# A nanobody against a Flavobacteriaceae copper-binding protein

A methionine, set between a proline and a glycine in a loop, stood out in the site studied on this copper-binding protein from Flavobacteriaceae. A second methionine-bearing loop and a polar helix supplied much of the remaining surface.

The target, possibly one domain of the full protein: MKAYIYGIMLMVLTLSCQVEPHKINYGHEACSYCKMTIVDSKYASQLVASTGKAYNFDAIECMINFKKENPDKNFSLFLVSDYDNPGKLIDASGANYLISDEISSPMGANLAAFTTKQEAEKTKNLFGGTIYEWEDVTQEVRN

The starting nanobody: QVQLQESGGGLVQPGGSLRLSCAASGTTIKRRALGWYRQAPGKERELVASIDTSDRTEYAESVEGRFTISRDNVKNTLYLQMNSLKPEDTAMYYCRDWRDLSWGQGTQVTVSS

Predicted starting complex, target first:
Amino acid sequence: MKAYIYGIMLMVLTLSCQVEPHKINYGHEACSYCKMTIVDSKYASQLVASTGKAYNFDAIECMINFKKENPDKNFSLFLVSDYDNPGKLIDASGANYLISDEISSPMGANLAAFTTKQEAEKTKNLFGGTIYEWEDVTQEVRN
Amino acid sequence: QVQLQESGGGLVQPGGSLRLSCAASGTTIKRRALGWYRQAPGKERELVASIDTSDRTEYAESVEGRFTISRDNVKNTLYLQMNSLKPEDTAMYYCRDWRDLSWGQGTQVTVSS
Repeated sequence: MKAYIYGIMLMVLTLSCQVEPHKINYGHEACSYCKMTIVDSKYASQLVASTGKAYNFDAIECMINFKKENPDKNFSLFLVSDYDNPGKLIDASGANYLISDEISSPMGANLAAFTTKQEAEKTKNLFGGTIYEWEDVTQEVRN
Repeated sequence: QVQLQESGGGLVQPGGSLRLSCAASGTTIKRRALGWYRQAPGKERELVASIDTSDRTEYAESVEGRFTISRDNVKNTLYLQMNSLKPEDTAMYYCRDWRDLSWGQGTQVTVSS
């Protein structure tokens, strides 16, 4: 009887370590980097710290620069909005990125994210530009 | 490298006006997010005005209604029009591209009788 109680308590402790995406309150919430109001859900992004604290951004470039300026902060989730499904936050490391002069992201990197490469290619065919994976796109947003 | 050079500061009486300029070289400011910051002696640098890639503007509460940020894409220059100046507006003023991590020398604004 006591042994399965300890097993249940251990399971509860492991569940409490989960970090989840947070809802972004568009029109009412400031970007954690540039401090402008987050209004366009096509470009929003989020970092969630291991403590569960969320940092919201009006652009993917703001999230990238925030991380660069806060190297001592540890983040469990890196999330970007899917350009084709505005406000749907997807994992940044698995997303497909387009930089195009026809993309007017709020802070000027001309940067959008897509769930699939097919979606990114479709938009590239319309707008031009270059498609990147996460690792390469973070180098393109340089100071 | 993007280069931003502030100018237009000076000594002005309370209630006066100044227009600060931020001339850019090495890149266009068209569809760029830019901001004006100020730093008074002994205080932290604070954002006073910002403009995003769609020309949406936001202002610090302390300057709203008095200051206007704008850009001239032909001259490649960002402006801060400062009206109804108060002694508490005395500070070194800086412009910044939001993608940059460096700061320029700034331009001093002093509001004093």

Every structure here was predicted, and every outcome was calculated from those structures rather than measured. Numbering runs sequentially along each chain, without an antibody scheme.

At the start, that methionine, target Met107, lay against binder Ala33, Thr53 and Trp98, one from each of the binding loops CDR1, CDR2 and CDR3. CDR2 also covered target Met36 and Thr37, while binder Arg96 formed a salt bridge with target Glu69. Each round mutated the working design, meaning the best so far, and was judged against it.

## CDR3 and CDR1 around the Met107 loop and the helix

Round 1 introduced R99L in CDR3 and gave a large predicted gain. Binder Arg99 had rested against target Ala109 alone, whereas leucine also reached Gly108 and Glu61. Glycine and alanine leave room for close approach, so a compact hydrophobic side chain probably fitted there better than a long, charged one. R99L entered the working design.

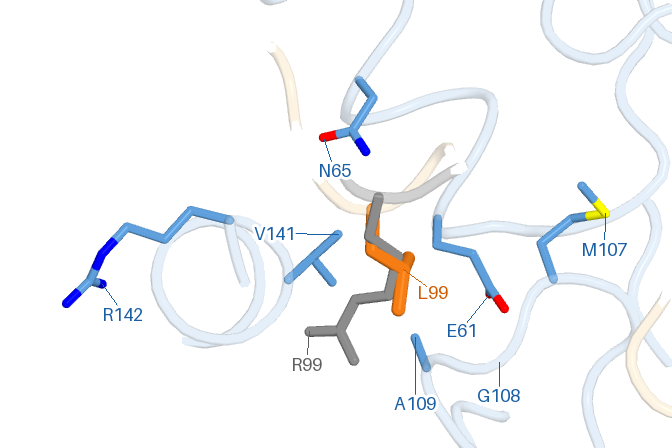
R99L, with the old side chain in gray, the new in orange and target residues, including Glu61, Gly108 and Ala109, in blue. Only one of the repeated predictions is pictured each time, with dashes for its possible hydrogen bonds; the description keeps to bonds found in a majority of the models.

In round 2, the CDR1 mutation R31Y scored below the working design. Binder Arg31, which started out bonded to target Ser104, had by now formed a hydrogen bond with the backbone of target Asp101. Tyrosine only grazed target Gly108, and binder Arg96 lost its hydrogen bond to target Tyr33. The rigid ring apparently could not replace a flexible hydrogen-bond donor, and arginine stayed.

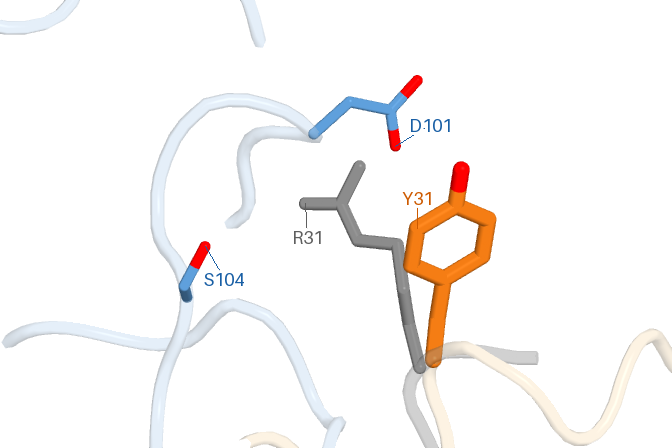
R31Y beside target Asp101 and Ser104.

With L101N in round 3, the modelled interface improved. Leu101 of CDR3 had leaned on Asn65, Lys68 and Glu69 of the target helix. Asparagine instead made a hydrogen bond to Glu69, plausibly a better match for so polar a surface. Backbone hydrogen bonds also appeared from binder Trp98 to target Tyr33 and from binder Leu99 to target Asn65, although framework Leu47 parted from target Lys35. The mutation was carried forward.

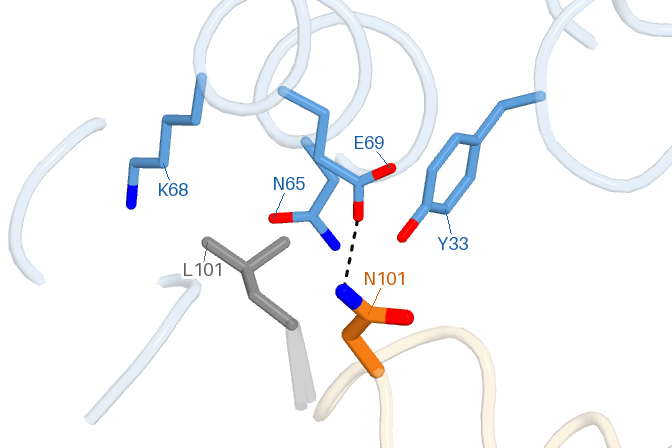
L101N with target Tyr33, Asn65, Lys68 and Glu69.

Round 4 paired R31N with W98V, for a large predicted loss. Binder Arg31 had been hydrogen-bonded to target Ser104 again, while asparagine merely brushed Gly108. Valine kept the tryptophan's contacts with target Tyr33, Cys34 and Met107, but not its backbone hydrogen bonds to Tyr33 and Asn65. New contacts from framework Tyr37 and Leu47 to the target's Met36 loop did not compensate. The bulky ring may have braced CDR3, though neither mutation was tested alone. Both were dropped.

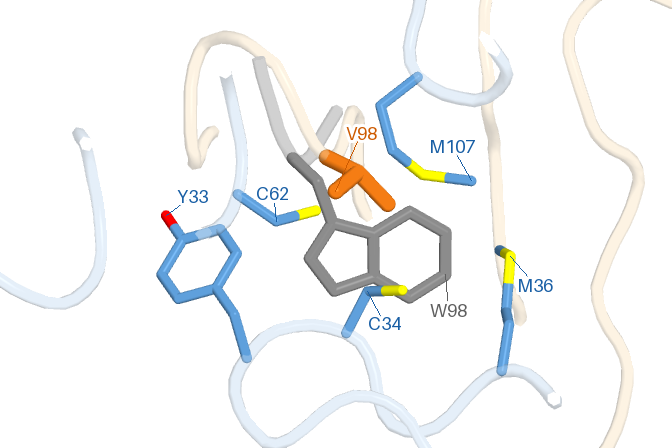
W98V among target Tyr33, Cys34, Met36 and Met107.

## CDR2 along the Met36 loop

The charge reversal E58K, in round 5, scored far below the working design. Binder Glu58 had nestled against target Met36 and Thr37, hydrogen-bonding to the threonine's backbone and side chain. Lysine still touched Met36 but bonded to the backbone of target Lys35. Binder Arg56 also lost its bond to Thr37, and Trp98 its backbone bonds. A carboxylate accepts hydrogen bonds that a charged lysine cannot, which likely mattered at Thr37. Glutamate was retained.

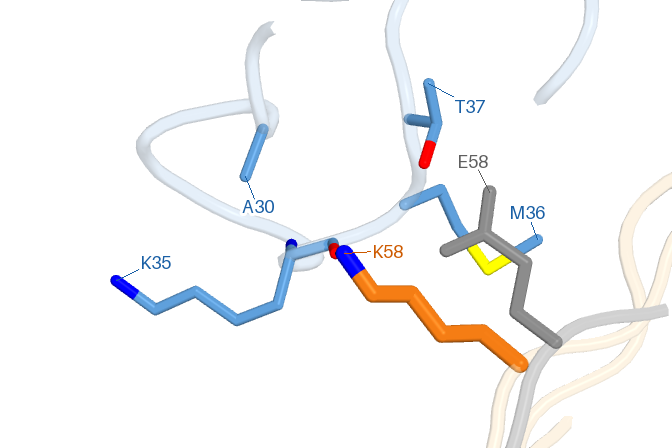
E58K next to target Lys35, Met36 and Thr37.

Round 6 tried D52A, which underperformed in silico and was discarded. Aspartate and alanine both sat against target Met36, so the contacts did not explain the loss.

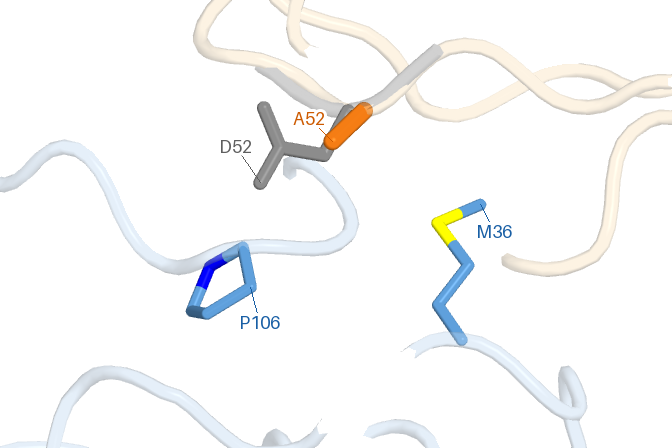
D52A with target Met36 and Pro106.

R31Y and D52S together, in round 7, left the nanobody far less likely to bind, by the model. Previously, binder Arg31 had bonded to target Ser104 and binder Asp52 had touched target Met36. The variant could not be placed reliably on the target, so its contacts were unknown. Both positions had already shown losses when changed singly, but their shares here could not be separated. Neither mutation was kept.

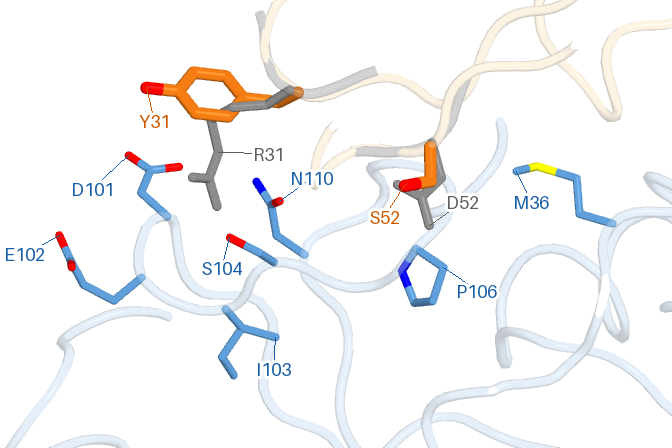
R31Y and D52S, with the variant superimposed on the earlier design's pose, near target Met36, Asp101, Ser104 and Pro106.

In round 8, R56L made the modelled interface deteriorate sharply. Binder Arg56 had hydrogen-bonded to the backbone of target Thr37 while lying against Val39. Leucine only skimmed target Met36 and Val39. Farther away, binder Trp98 lost its backbone bonds and Leu99 lost contact with target Glu61, suggesting that arginine's reach and polar tip helped seat the whole nanobody. Arg56 remained.

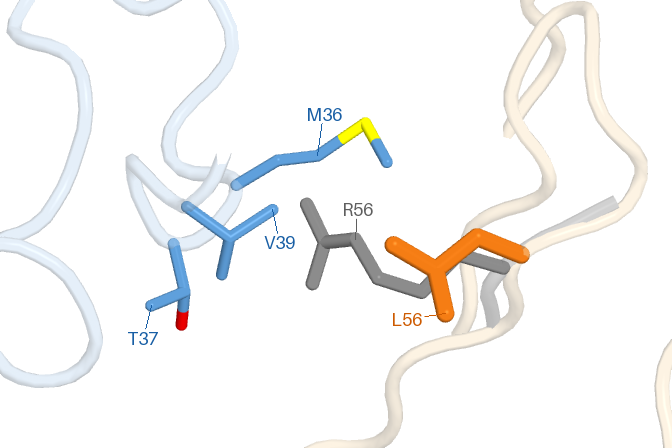
R56L facing target Met36, Thr37 and Val39.

## The patches around target Ala109 and Thr37

Round 9 brought L99W and a predicted loss. Tryptophan still covered target Gly108 and Ala109 and added Arg142, but gave up leucine's contact with Glu61 and its backbone bond to Asn65. The backbone bonds of neighbouring binder Trp98 disappeared too. The larger ring may have nudged CDR3 out of position, and leucine was kept.

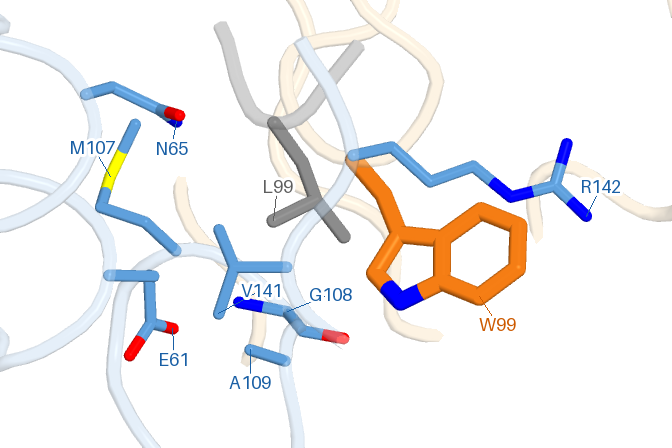
L99W amid target Glu61, Asn65, Gly108, Ala109 and Arg142.

The combination of E58Q and L99R in round 10 heavily underperformed in silico. Binder Gln58 preserved contact with target Met36 and the bond to the Thr37 side chain, but not the bond to its backbone. Binder Arg99 touched only target Gly108, and the hydrogen bonds from binder positions 98, 99 and 101 vanished. Because this rejected pair also reversed round 1, it said little about glutamine alone.

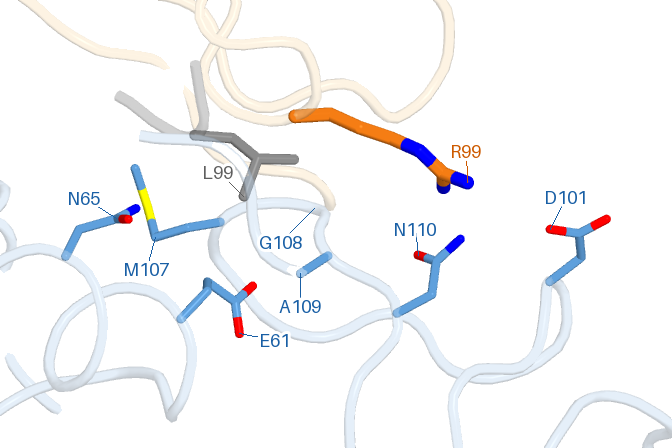
L99R with target Glu61, Asn65, Gly108 and Ala109.

Round 11 tested E58W, which scored below the working design. Tryptophan lay against target Lys35, abandoning glutamate's contacts with Met36 and Thr37. Binder Ser50 lost target Met36, binder Arg56 shifted from target Val39 to Met36, and binder Trp98 lost its bond to target Tyr33. Aromatic bulk seemed a poor exchange for the Thr37 hydrogen bonds, and the mutation was set aside.

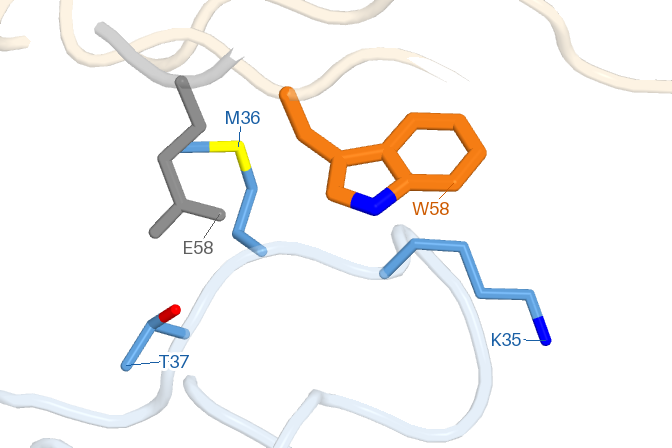
E58W alongside target Lys35, Met36 and Thr37.

In round 12, E58F with D100S produced a large predicted loss. Phenylalanine likewise traded target Met36 and Thr37 for Lys35. Binder Asp100 had made glancing contact with target Arg142, while serine found no consistent partner. Framework Leu47 regained target Lys35, but binder Ser50 left Met36 and Trp98 lost its backbone bonds. The pattern resembled round 11, although D100S may also have contributed. The working design stayed unchanged.

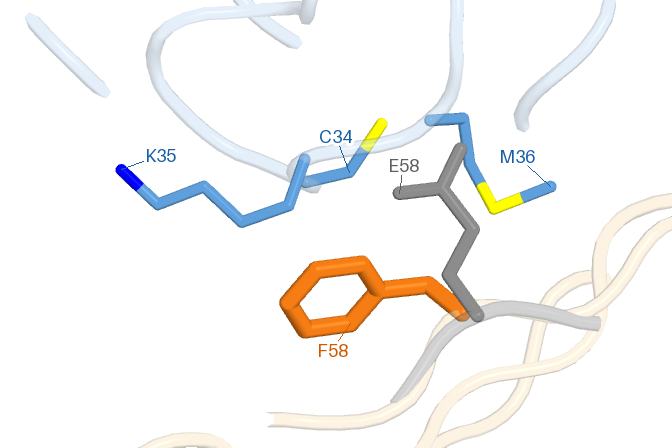
E58F, with the old binder superimposed on the new pose, near target Cys34, Lys35 and Met36.

## The polar helix and the loops nearby

Round 13 combined S50A and N101R, and the variant outperformed the working design in silico. In CDR2, alanine touched target Met36 as serine had. In CDR3, arginine exchanged asparagine's hydrogen bond to target Glu69 for broader contact across Asn65, Lys68 and Glu69, despite approaching the like charge of Lys68. Framework Leu47 met target Lys35 again. Alanine may have suited the greasy methionine, or arginine the polar helix, but neither effect was isolated. Both mutations were adopted.

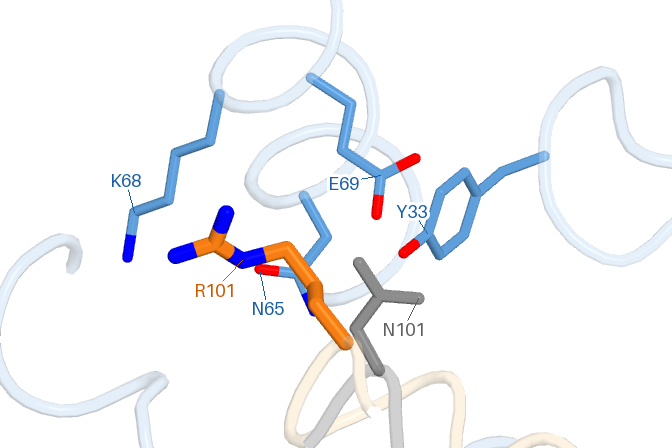
N101R beside target Tyr33, Asn65, Lys68 and Glu69.

After R101F in round 14, the modelled interface deteriorated markedly. Phenylalanine contacted the same helix residues as arginine and removed the like-charge pairing, yet binder Leu99 lost its backbone bond to target Asn65. Covering polar groups without offering hydrogen bonds is generally costly, an interpretation that also fitted the gain on replacing leucine in round 3. Arg101 stayed.

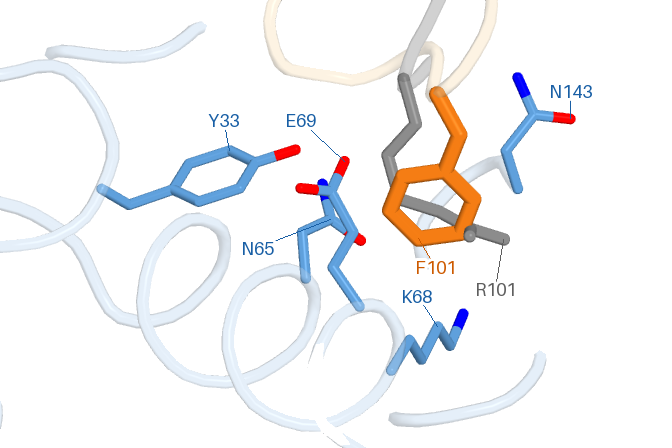
R101F with target Asn65, Lys68, Glu69 and Asn143.

Round 15 applied L99R alone, and it scored far below the working design. Leucine's close fit against target Glu61, Gly108 and Ala109 gave way to faint contacts with Met107 through Ala109, Arg142 and Asn143. Hydrogen bonds from binder positions 96, 98 and 99 to target Tyr33 or Asn65 were lost. This agreed with round 1 and suggested that leucine, which was retained, helped position its neighbours.

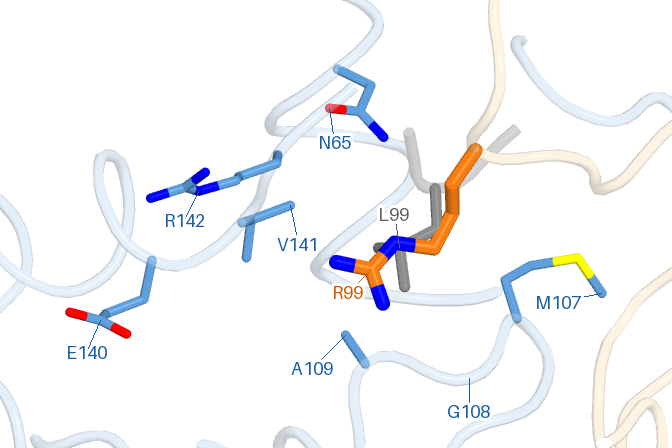
L99R near target Asn65, Met107, Gly108, Ala109 and Arg142.

## The whole interface

The best design came from round 13 and differed from the start by S50A, R99L and L101R. It scored far above the starting nanobody, and its interface was predicted with confidence.

Its sequence: QVQLQESGGGLVQPGGSLRLSCAASGTTIKRRALGWYRQAPGKERELVAAIDTSDRTEYAESVEGRFTISRDNVKNTLYLQMNSLKPEDTAMYYCRDWLDRSWGQGTQVTVSS

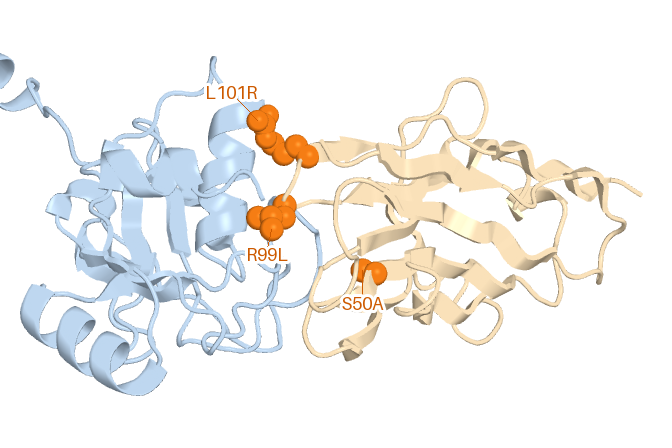
The final complex, with the target in pale blue, the binder in pale orange and the side chains changed by S50A, R99L and L101R as orange spheres.

In CDR3, the predictions favored a medium-sized hydrophobic residue at position 99, with leucine fitting target Gly108 and Ala109 better than arginine or tryptophan. At binder position 101 they favored a polar side chain facing the helix, either asparagine or, together with Ala50, arginine. Binder Trp98 spanned target Tyr33, Cys34 and Met107, and its backbone bonds disappeared in many losing variants. Binder Ala33, Thr53 and Arg96 also carried contacts, but were never varied.

Along the target's Met36 loop, the predictions favored a hydrogen-bond acceptor at binder position 58 and a long donor at 56, with glutamate and arginine engaging target Thr37. They also preferred keeping binder Asp52 and Arg31, for less clear reasons. The changes to avoid, by the model, were lysine or aromatic rings at 58, leucine at 56, tyrosine at 31, arginine or extra bulk at 99, and hydrophobic side chains at 101.